Client: My target is a putative Se/S carrier protein-like domain-containing protein from Bombilactobacillus mellifer, and the sequence I have may be only one domain of it. The binder is a nanobody of 116 residues. Numbering simply runs along each chain, not by an antibody scheme.
Target sequence: MGNDFGLVVFDSTHAAIQTQTLFEQAQLKNRMLTTPGNLSAGCGLSIYFDLADLAQITRLLQQQQVTYRALYQVHKDGLHSQYQLIKNEVRG
Starting nanobody: QVQLVESGGGLVQPRGSLRLSCAASGFISDFFLMSWYRQAPGKEREMVSTIIIPINYTNYSDSVKGRFTISRDNAKNTVYLHMNSLKPEDTAVYYCNAFNDNEDPWGQGTQVTVSS

A model of the two together, with the target as the first chain:
């Protein structure tokens, strides 16, 4: 849609699927993606979201106690994607 | 824990301007969703504007787009709501909220009254 969007990155397939279900139920724009390699040392799942929905998304994930690795802002500038970290989650 | 203090409310004529301030004190994490909400008498509290820290992405409700601007002072833990072209329908108590994983504090509110 625009050149800027959000990406939530997961280490767990279960958490990614749970999140997509929650976003669908809340009628939030979303798309499941393979995590870009430059954001992780390994493979993983990510979900695209509209940055305008970030407040709702973060509250929803907190309320449902969903574990995720990170939130990024992604800016697409032609052939390049630029990633800015919004938030890391701490893992125990 | 985070404490929020709003200021800058008052009585203003239609088409006037005000700047609200939300000063945050206490522990400040690297991630906060800083928001302004408002509540008019007999109405539910509604979102006005949000800024995402640290990326400074801003969002506005349709009713205030083009008239209000949210900003922050990078040197201070303070968020502003610059309100222009004020209308009687903007009359409300304005609240500041800061959200992160650990906290969801609210300020006590500041009254904005736009006279007719």
């Amino acid at each position: 849609m625009g050149n800027d969007f959000g990406l939530v990155v997961f280490d767990s397939t279960h958490a990614a699927i749970q999140t997509q279900t929650l976003f669908e139920q809340a009628q939030l724009k979303n798309r499941m993606l393979t995590t870009p390699g430059n954001l992780s040392a390994g493979c993983g799942l990510s979900i695209y979201f509209d940055l305008a929905d970030l407040a709702q998304i973060t509250r929803l994930l907190q309320q449902q106690q969903v574990t995720y690795r990170a939130l990024y802002q992604v800016h697409k500038d032609g052939l390049h994607s630029q990633y800015q970290l919004i938030k890391n989650e701490v893992r125990g | 824990q985070v404490q929020l203090v709003e200021s800058g409310g008052g009585l203003v004529q239609p088409r006037g301007s005000l700047r609200l301030s939300c000063a945050a004190s206490g522990f400040i994490s690297d991630f906060f969703l800083m928001s302004w909400y408002r509540q008019a008498p007999g109405k539910e509290r509604e979102m006005v504007s949000t800024i995402i820290i640290p990326i400074n992405y801003t969002n506005y409700s349709d009713s205030v787009k083009g008239r209000f601007t949210i900003s922050r002072d990078n040197a201070k833990n303070t968020v502003y709501l610059h309100m222009n072209s004020l209308k009687p329908e903007d009359t409300a108590v304005y609240y500041c909220n800061a959200f992160n994983d650990n906290e969801d504090p609210w300020g006590q509110g500041t009254q904005v009254t736009v006279s007719s």
What does the site look like?

Consultant: It is a mixed surface. One helix offers the target's Leu54, Ala55, Thr58, Arg59 and Gln62. Beside it, strands present Asp4, Gln73, Gln84, Leu85, Ile86, Lys87 and Asn88, and loops add Leu51, Ala52 and Glu89. So there are greasy patches, exposed backbone and charges of both signs. All three binder loops reach it in the starting design. One caution: every structure and outcome here comes from a computer model's prediction, and no assay has tested any of it.

Client: Let's begin in CDR1 with F31W. What does Phe31 do in the starting design, our first parent?

Consultant: Phe31 rests against the target's Ile86 and Lys87. The swap keeps an aromatic ring but makes it larger. This mutant is predicted to bind worse, so the starting design remains the parent. The model doesn't settle on a reliable placement for it, so new contacts can't be read. Perhaps the bulkier ring is hard to fit there, but that is only an inference.

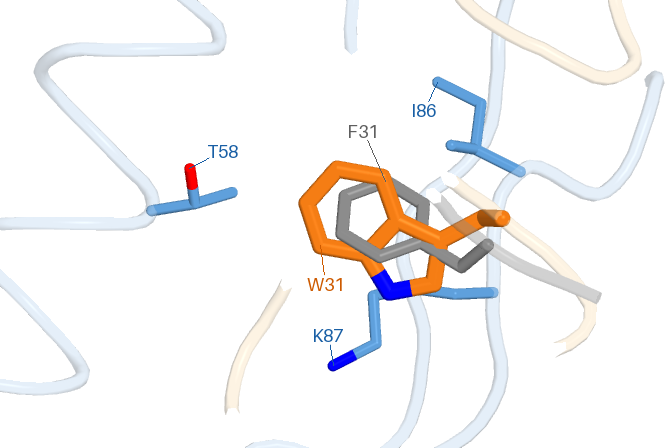
Close-up of F31W, with the old side chain in gray, the new one in orange and the target's Thr58, Ile86 and Lys87 in blue. Throughout, dashed lines are the polar contacts of just the one model drawn; some don't hold up in repeat predictions, and the text doesn't count them.

Client: Now CDR2, with P54G. Pro54 sits against the target's Ile86, doesn't it?

Consultant: Yes, and the swap removes that side chain altogether. The predicted effect is negative, and the parent stays. Again the modelled interface is too uncertain to list contacts. A likely reason is that glycine has no side chain to cover the greasy isoleucine.

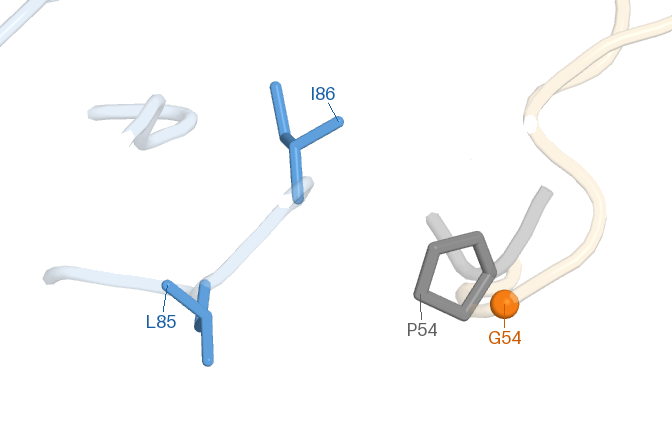
Close-up of P54G beside the target's Leu85 and Ile86.

Client: Next is Y57E, also in CDR2. What is being replaced?

Consultant: Tyr57 lays its ring against the target's Leu51, and the swap puts a negative charge in its place. It is computed to be unfavorable, so the parent is unchanged. No dependable pose comes out for this mutant either. Glutamate probably suits a greasy leucine less well than an aromatic ring does.

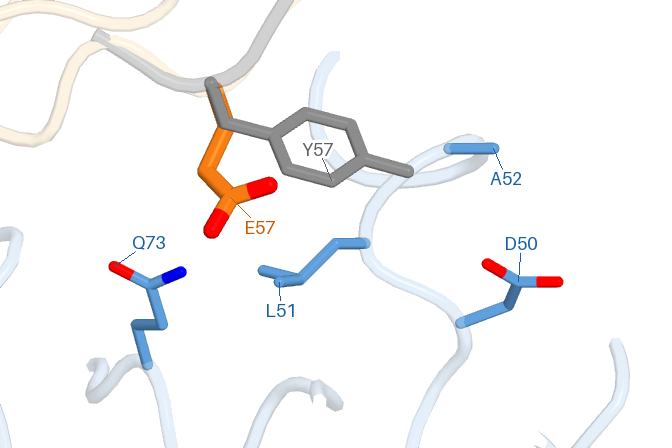
Close-up of Y57E, laid onto the earlier design's pose, with the target's Asp50, Leu51, Ala52 and Gln73.

Client: Back to CDR1 for F32Y. Does Phe32 touch anything?

Consultant: Nothing steadily. The swap adds one hydroxyl to the ring. It is predicted to improve binding, and this mutant becomes the parent. Tyr32 now meets the target's Thr58 and Lys87. In CDR2, Ile52 gains Ile86, and Tyr57 gains Asp4 and Gln73, while Phe31 gives up both of its contacts. With so much shifting at once, the gain can't be pinned on the hydroxyl itself.

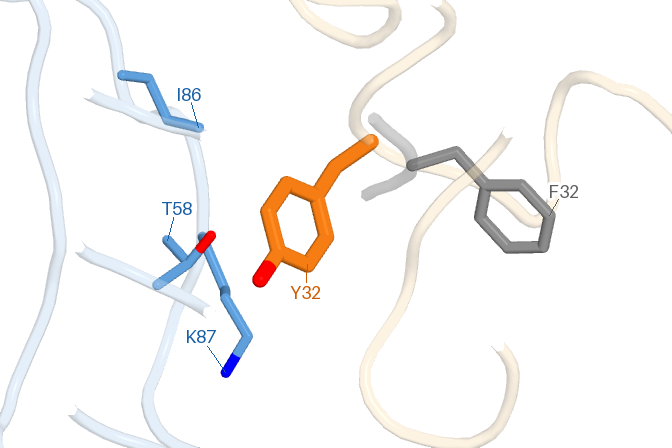
Close-up of F32Y with the target's Thr58, Ile86 and Lys87.

Client: Same position, new parent: Y32D. That trades a ring touching Thr58 and Lys87 for a negative charge next to a lysine.

Consultant: The mutant is predicted to bind more weakly, so Tyr32 stays. Asp32 does form a salt bridge with the target's Lys87, but it loses Thr58. Elsewhere Ile52 loses Ile86 and Tyr57 loses Asp4, although Pro54 regains Ile86 and Phe99 picks up Gln62. The inference is that one new charge pair doesn't repay the lost aromatic surface.

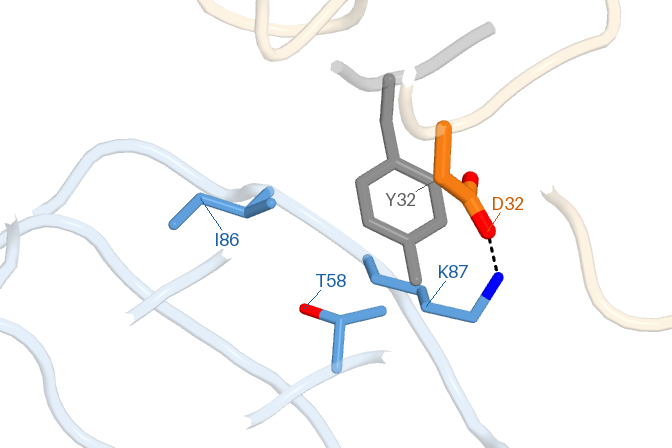
Close-up of Y32D with the target's Thr58, Ile86 and Lys87.

Client: What about CDR3, with D101G?

Consultant: Asp101 does two jobs in the parent. Its backbone hydrogen-bonds to the target's Gln62, and its side chain forms a salt bridge with Lys87. The swap is computed to be strongly unfavorable, and the parent stands. The model gives no trustworthy pose for the mutant. Glycine has no charge to offer Lys87, which is the likeliest reason, whereas a backbone bond doesn't in itself depend on the side chain.

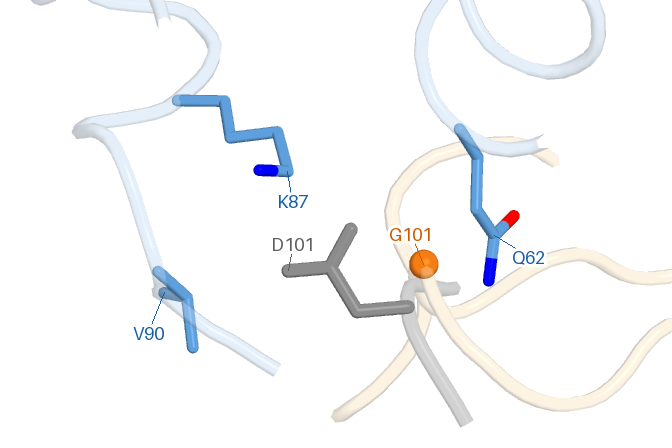
Close-up of D101G, laid onto the earlier design's pose, with the target's Gln62, Lys87 and Val90.

Client: Then L33W, in CDR1. Leu33 covers the target's Leu54 and Ala55, I believe.

Consultant: It does, and the swap puts a much larger aromatic side chain there. The predicted effect is positive, so this mutant is the new parent. Trp33 keeps both contacts and adds Thr58 and Ile86, while framework Met47 gains Ala52. There are costs: Tyr32 loses Thr58, Ile55 loses Ile86 and Phe99 loses Arg59. The broader greasy surface of tryptophan probably outweighs them.

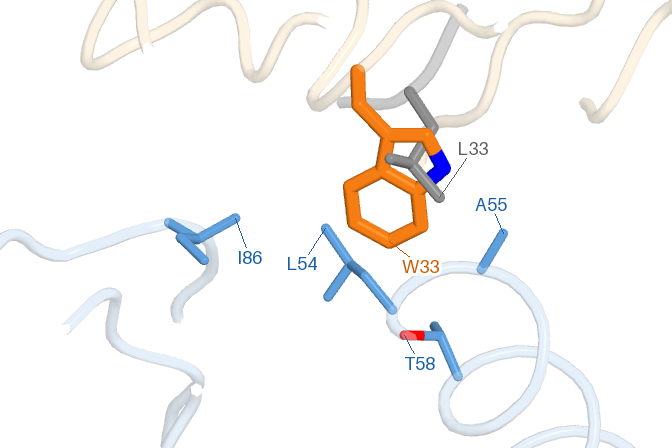
Close-up of L33W with the target's Leu54, Ala55, Thr58 and Ile86.

Client: Position 54 again, this time P54N. What does Pro54 contribute in the current parent?

Consultant: Only marginal contact with the target's Leu85 and Ile86. The swap brings in a polar side chain, and it is predicted to bind more tightly. Asn54 joins the parent. Its side chain now hydrogen-bonds to the backbone of Leu85 and Ile86. That probably explains the gain, since neither proline nor glycine has a side chain able to make such bonds.

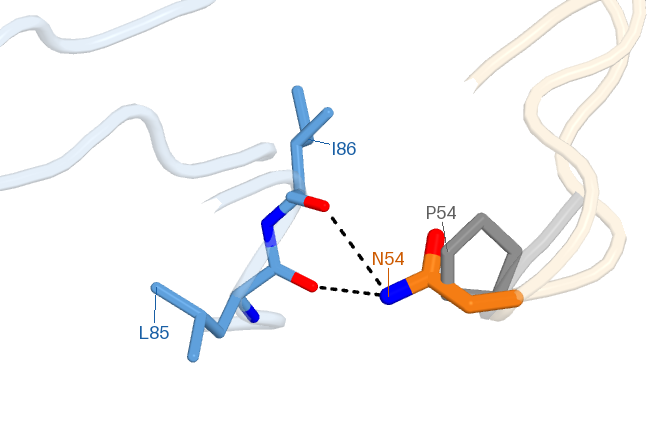
Close-up of P54N with the target's Leu85 and Ile86.

Client: Next, N97G in CDR3. Asn97 hydrogen-bonds to the target's Arg59 in the parent.

Consultant: And the swap takes away the whole side chain. This mutant is predicted to bind far worse, so Asn97 is kept. Gly97 holds no steady contact with the target, and although Phe99 gains Gln62, that evidently doesn't compensate. Losing the polar partner for Arg59 is the likely cause.

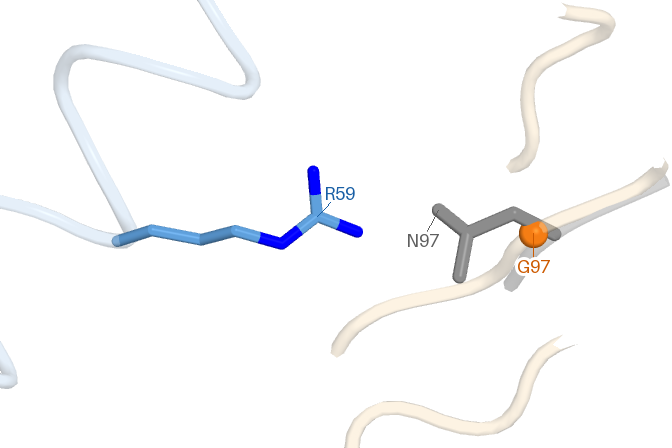
Close-up of N97G with the target's Arg59.

Client: Now N59I, in CDR2. Asn59 touches the target's Leu51 and Ala52 and also hydrogen-bonds to the backbone of Leu51. The swap gives up that bond for a greasy side chain.

Consultant: Even so, it is computed to be favorable, and this mutant becomes the parent. Ile59 still covers Leu51 and Ala52, without the hydrogen bond. The inference is that a greasy side chain suits these two greasy neighbors better than a polar one.

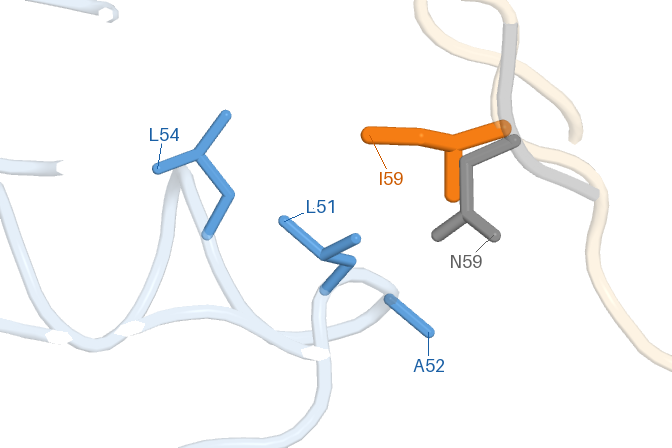
Close-up of N59I with the target's Leu51, Ala52 and Leu54.

Client: Let's return to position 57 with Y57L. What does Tyr57 do by now?

Consultant: More than at the start. It hydrogen-bonds to the target's Asp4 and lies against Asp4, Leu51 and Gln73. The swap keeps a greasy side chain but drops the ring and the hydroxyl. It is predicted to impair binding, so the parent holds. Leu57 touches only Gln73. Leucine can't hydrogen-bond to Asp4, which probably accounts for part of the loss.

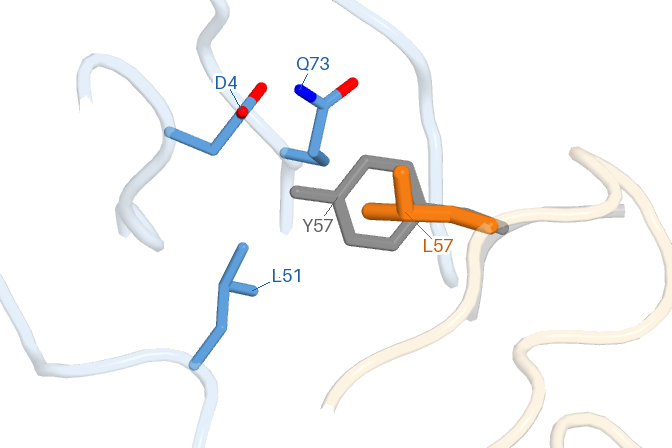
Close-up of Y57L with the target's Asp4, Leu51 and Gln73.

Client: And Y57Q? Glutamine is at least polar, so it could bond to something in place of the tyrosine.

Consultant: It could in principle, but the predicted effect is negative and Tyr57 stays. In the model, Gln57 only grazes Gln73, and the contacts with Asp4 and Leu51 are gone. Polarity without the ring seems not to be enough.

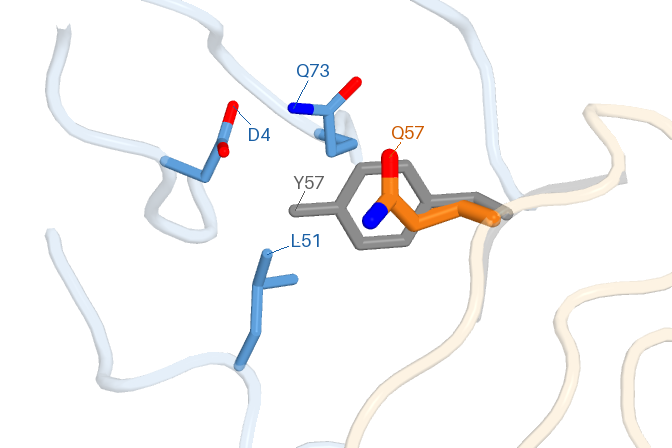
Close-up of Y57Q with the target's Asp4, Leu51 and Gln73.

Client: Its CDR2 neighbor next: I55P. Ile55 rests on the target's Gln84.

Consultant: The swap keeps a nonpolar side chain but a rigid one. The mutant is predicted to bind worse, and the parent is unchanged. Pro55 still rests on Gln84, so the direct contact survives. What disappears is next door, where Asn54 loses its hydrogen bond to the backbone of Leu85. Proline's stiffness may disturb the loop enough to cause that.

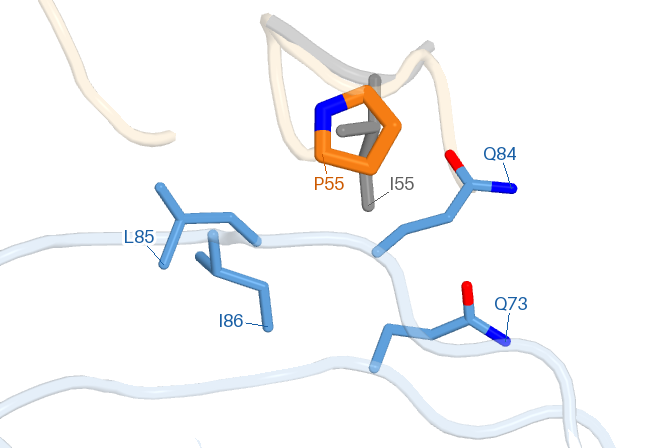
Close-up of I55P with the target's Gln73, Gln84, Leu85 and Ile86.

Client: Then Y32F, which takes the hydroxyl off again. Tyr32 touches the target's Lys87 in this parent.

Consultant: The swap is computed to be neutral, with binding about the same, so the parent keeps its tyrosine. Phe32 still lies on Lys87, and Trp33 gains contact with that lysine too. It appears that the ring matters here and the hydroxyl adds little, at least in this parent.

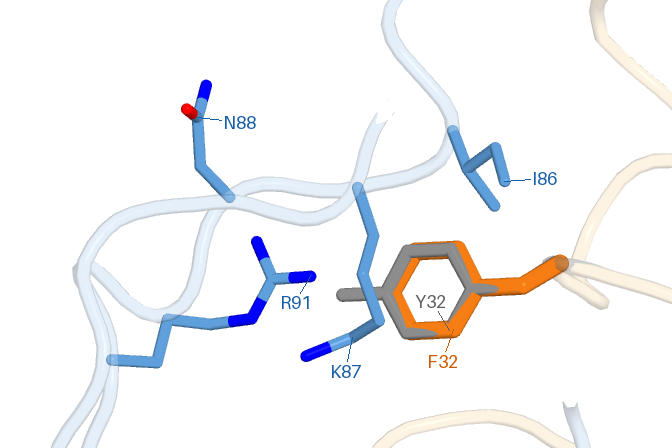
Close-up of Y32F with the target's Ile86, Lys87, Asn88 and Arg91.

Client: Once more at 57, with Y57A. The tyrosine still has its bond to Asp4 and its contacts with Asp4, Leu51 and Gln73.

Consultant: Cutting the side chain back to a methyl group is predicted to impair binding, and the parent stands. Ala57 just brushes Gln73. Such a small residue probably can't span the area the tyrosine covers.

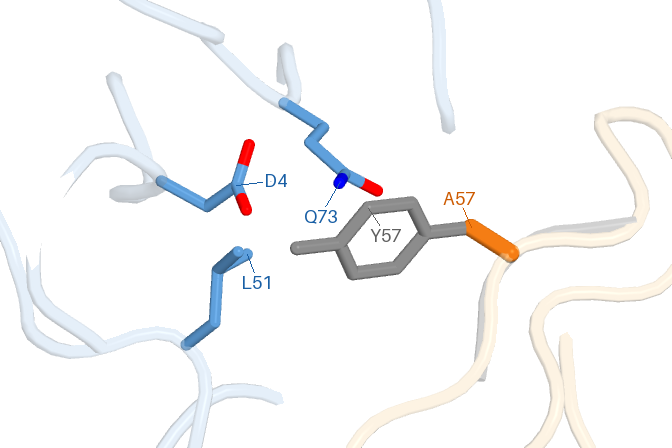
Close-up of Y57A with the target's Asp4, Leu51 and Gln73.

Client: Over to CDR3 for F99I. Phe99 sits on the target's Thr58.

Consultant: The swap exchanges a ring for a smaller, branched greasy side chain. Predicted binding is essentially unchanged, and the parent keeps Phe99. Ile99 makes only faint contact with Ala55 and Arg59. The contacts look thinner, yet the prediction doesn't move, so they don't explain the result.

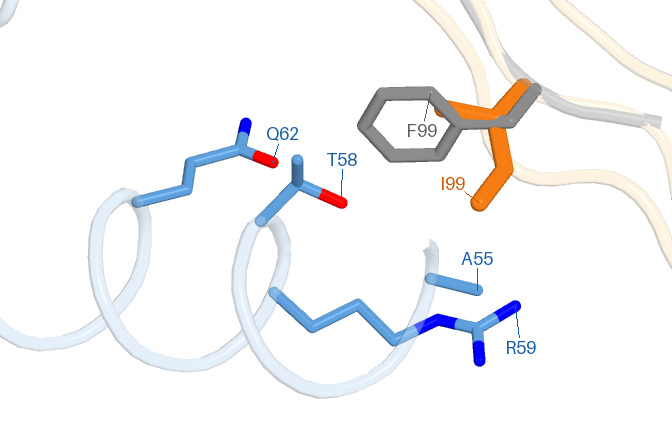
Close-up of F99I with the target's Ala55, Thr58, Arg59 and Gln62.

Client: D101G gets a second look in the improved parent. Has the role of Asp101 changed?

Consultant: Partly. Its salt bridge with the target's Lys87 remains, but it also sits near Glu89, which carries the same charge. Even with that repulsion removed, the mutant is predicted to bind more weakly, though the drop is less drastic than before. Asp101 stays in the parent. Gly101 barely reaches Gln62 and Lys87, while Phe99 gains Lys87. Losing the charge pair again looks like the main cost.

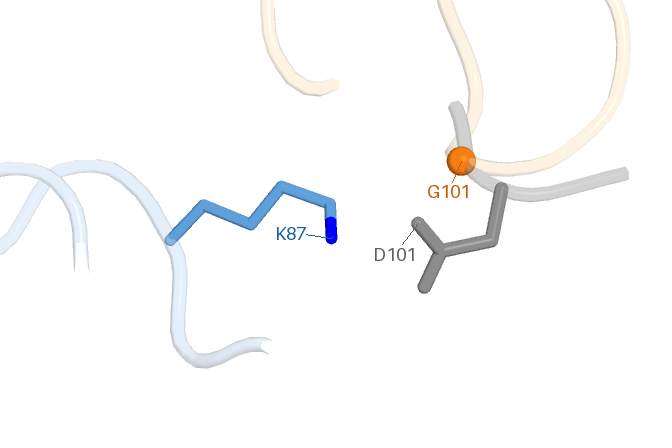
Close-up of D101G in the later parent, with the target's Lys87.

Client: And F99M, at the residue resting on Thr58?

Consultant: This swap puts in a long, flexible greasy side chain. It is computed to be unfavorable, so Phe99 stays. Met99 touches both Thr58 and Arg59, more than the phenylalanine does, so the contacts give no reason for the loss.

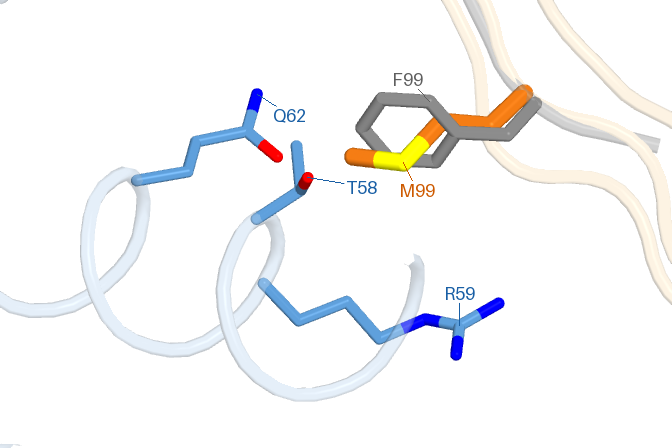
Close-up of F99M with the target's Thr58, Arg59 and Gln62.

Client: So which design comes out on top?

Consultant: The parent as it now stands, carrying F32Y, L33W, P54N and N59I. It is predicted to bind far better than the starting design, with a confidently modelled interface.
Final nanobody: QVQLVESGGGLVQPRGSLRLSCAASGFISDFYWMSWYRQAPGKEREMVSTIIININYTIYSDSVKGRFTISRDNAKNTVYLHMNSLKPEDTAVYYCNAFNDNEDPWGQGTQVTVSS

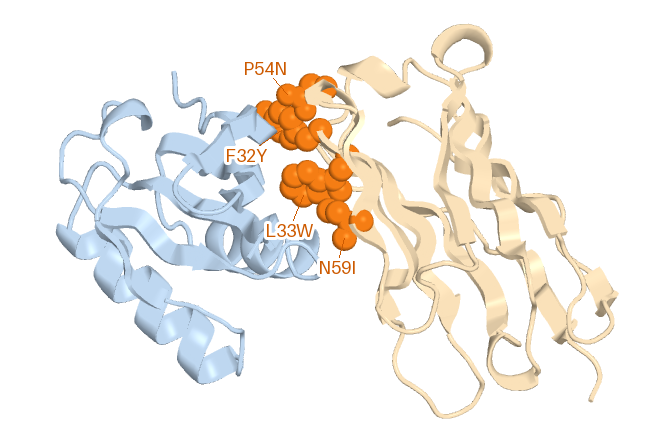
The whole final complex, with the target in pale blue, the binder in pale orange and the side chains that differ from the start as orange spheres.

Client: What, then, does this target want from a binder?

Consultant: The predictions favor a large aromatic at 33, where tryptophan spans the target's Leu54, Ala55, Thr58 and Ile86. At 32 they favor an aromatic ring over aspartate. Tyrosine helped early on, but phenylalanine later did as well, so the hydroxyl's value is doubtful.

In CDR2, position 54 wants a side chain that can hydrogen-bond to the strand backbone at Leu85, as asparagine does. Position 59 wants a greasy one against Leu51 and Ala52. Position 57 wants tyrosine, which combines a ring with a bond to Asp4; glutamate, leucine, glutamine and alanine all fall short. Isoleucine at 55 is better than proline.

In CDR3, keep a polar side chain at 97 for Arg59 and a negative one at 101 for Lys87. Asp104 also pairs with Arg59, though no swap tests it. Position 99 accepts phenylalanine or isoleucine but not methionine, for reasons the contacts don't show.

What to avoid is glycine at 54, 97 or 101, proline at 55, and giving up aromatic surface for charge at 32 or 57. Tryptophan at 31 also looks poor, though it was tried only in the starting design.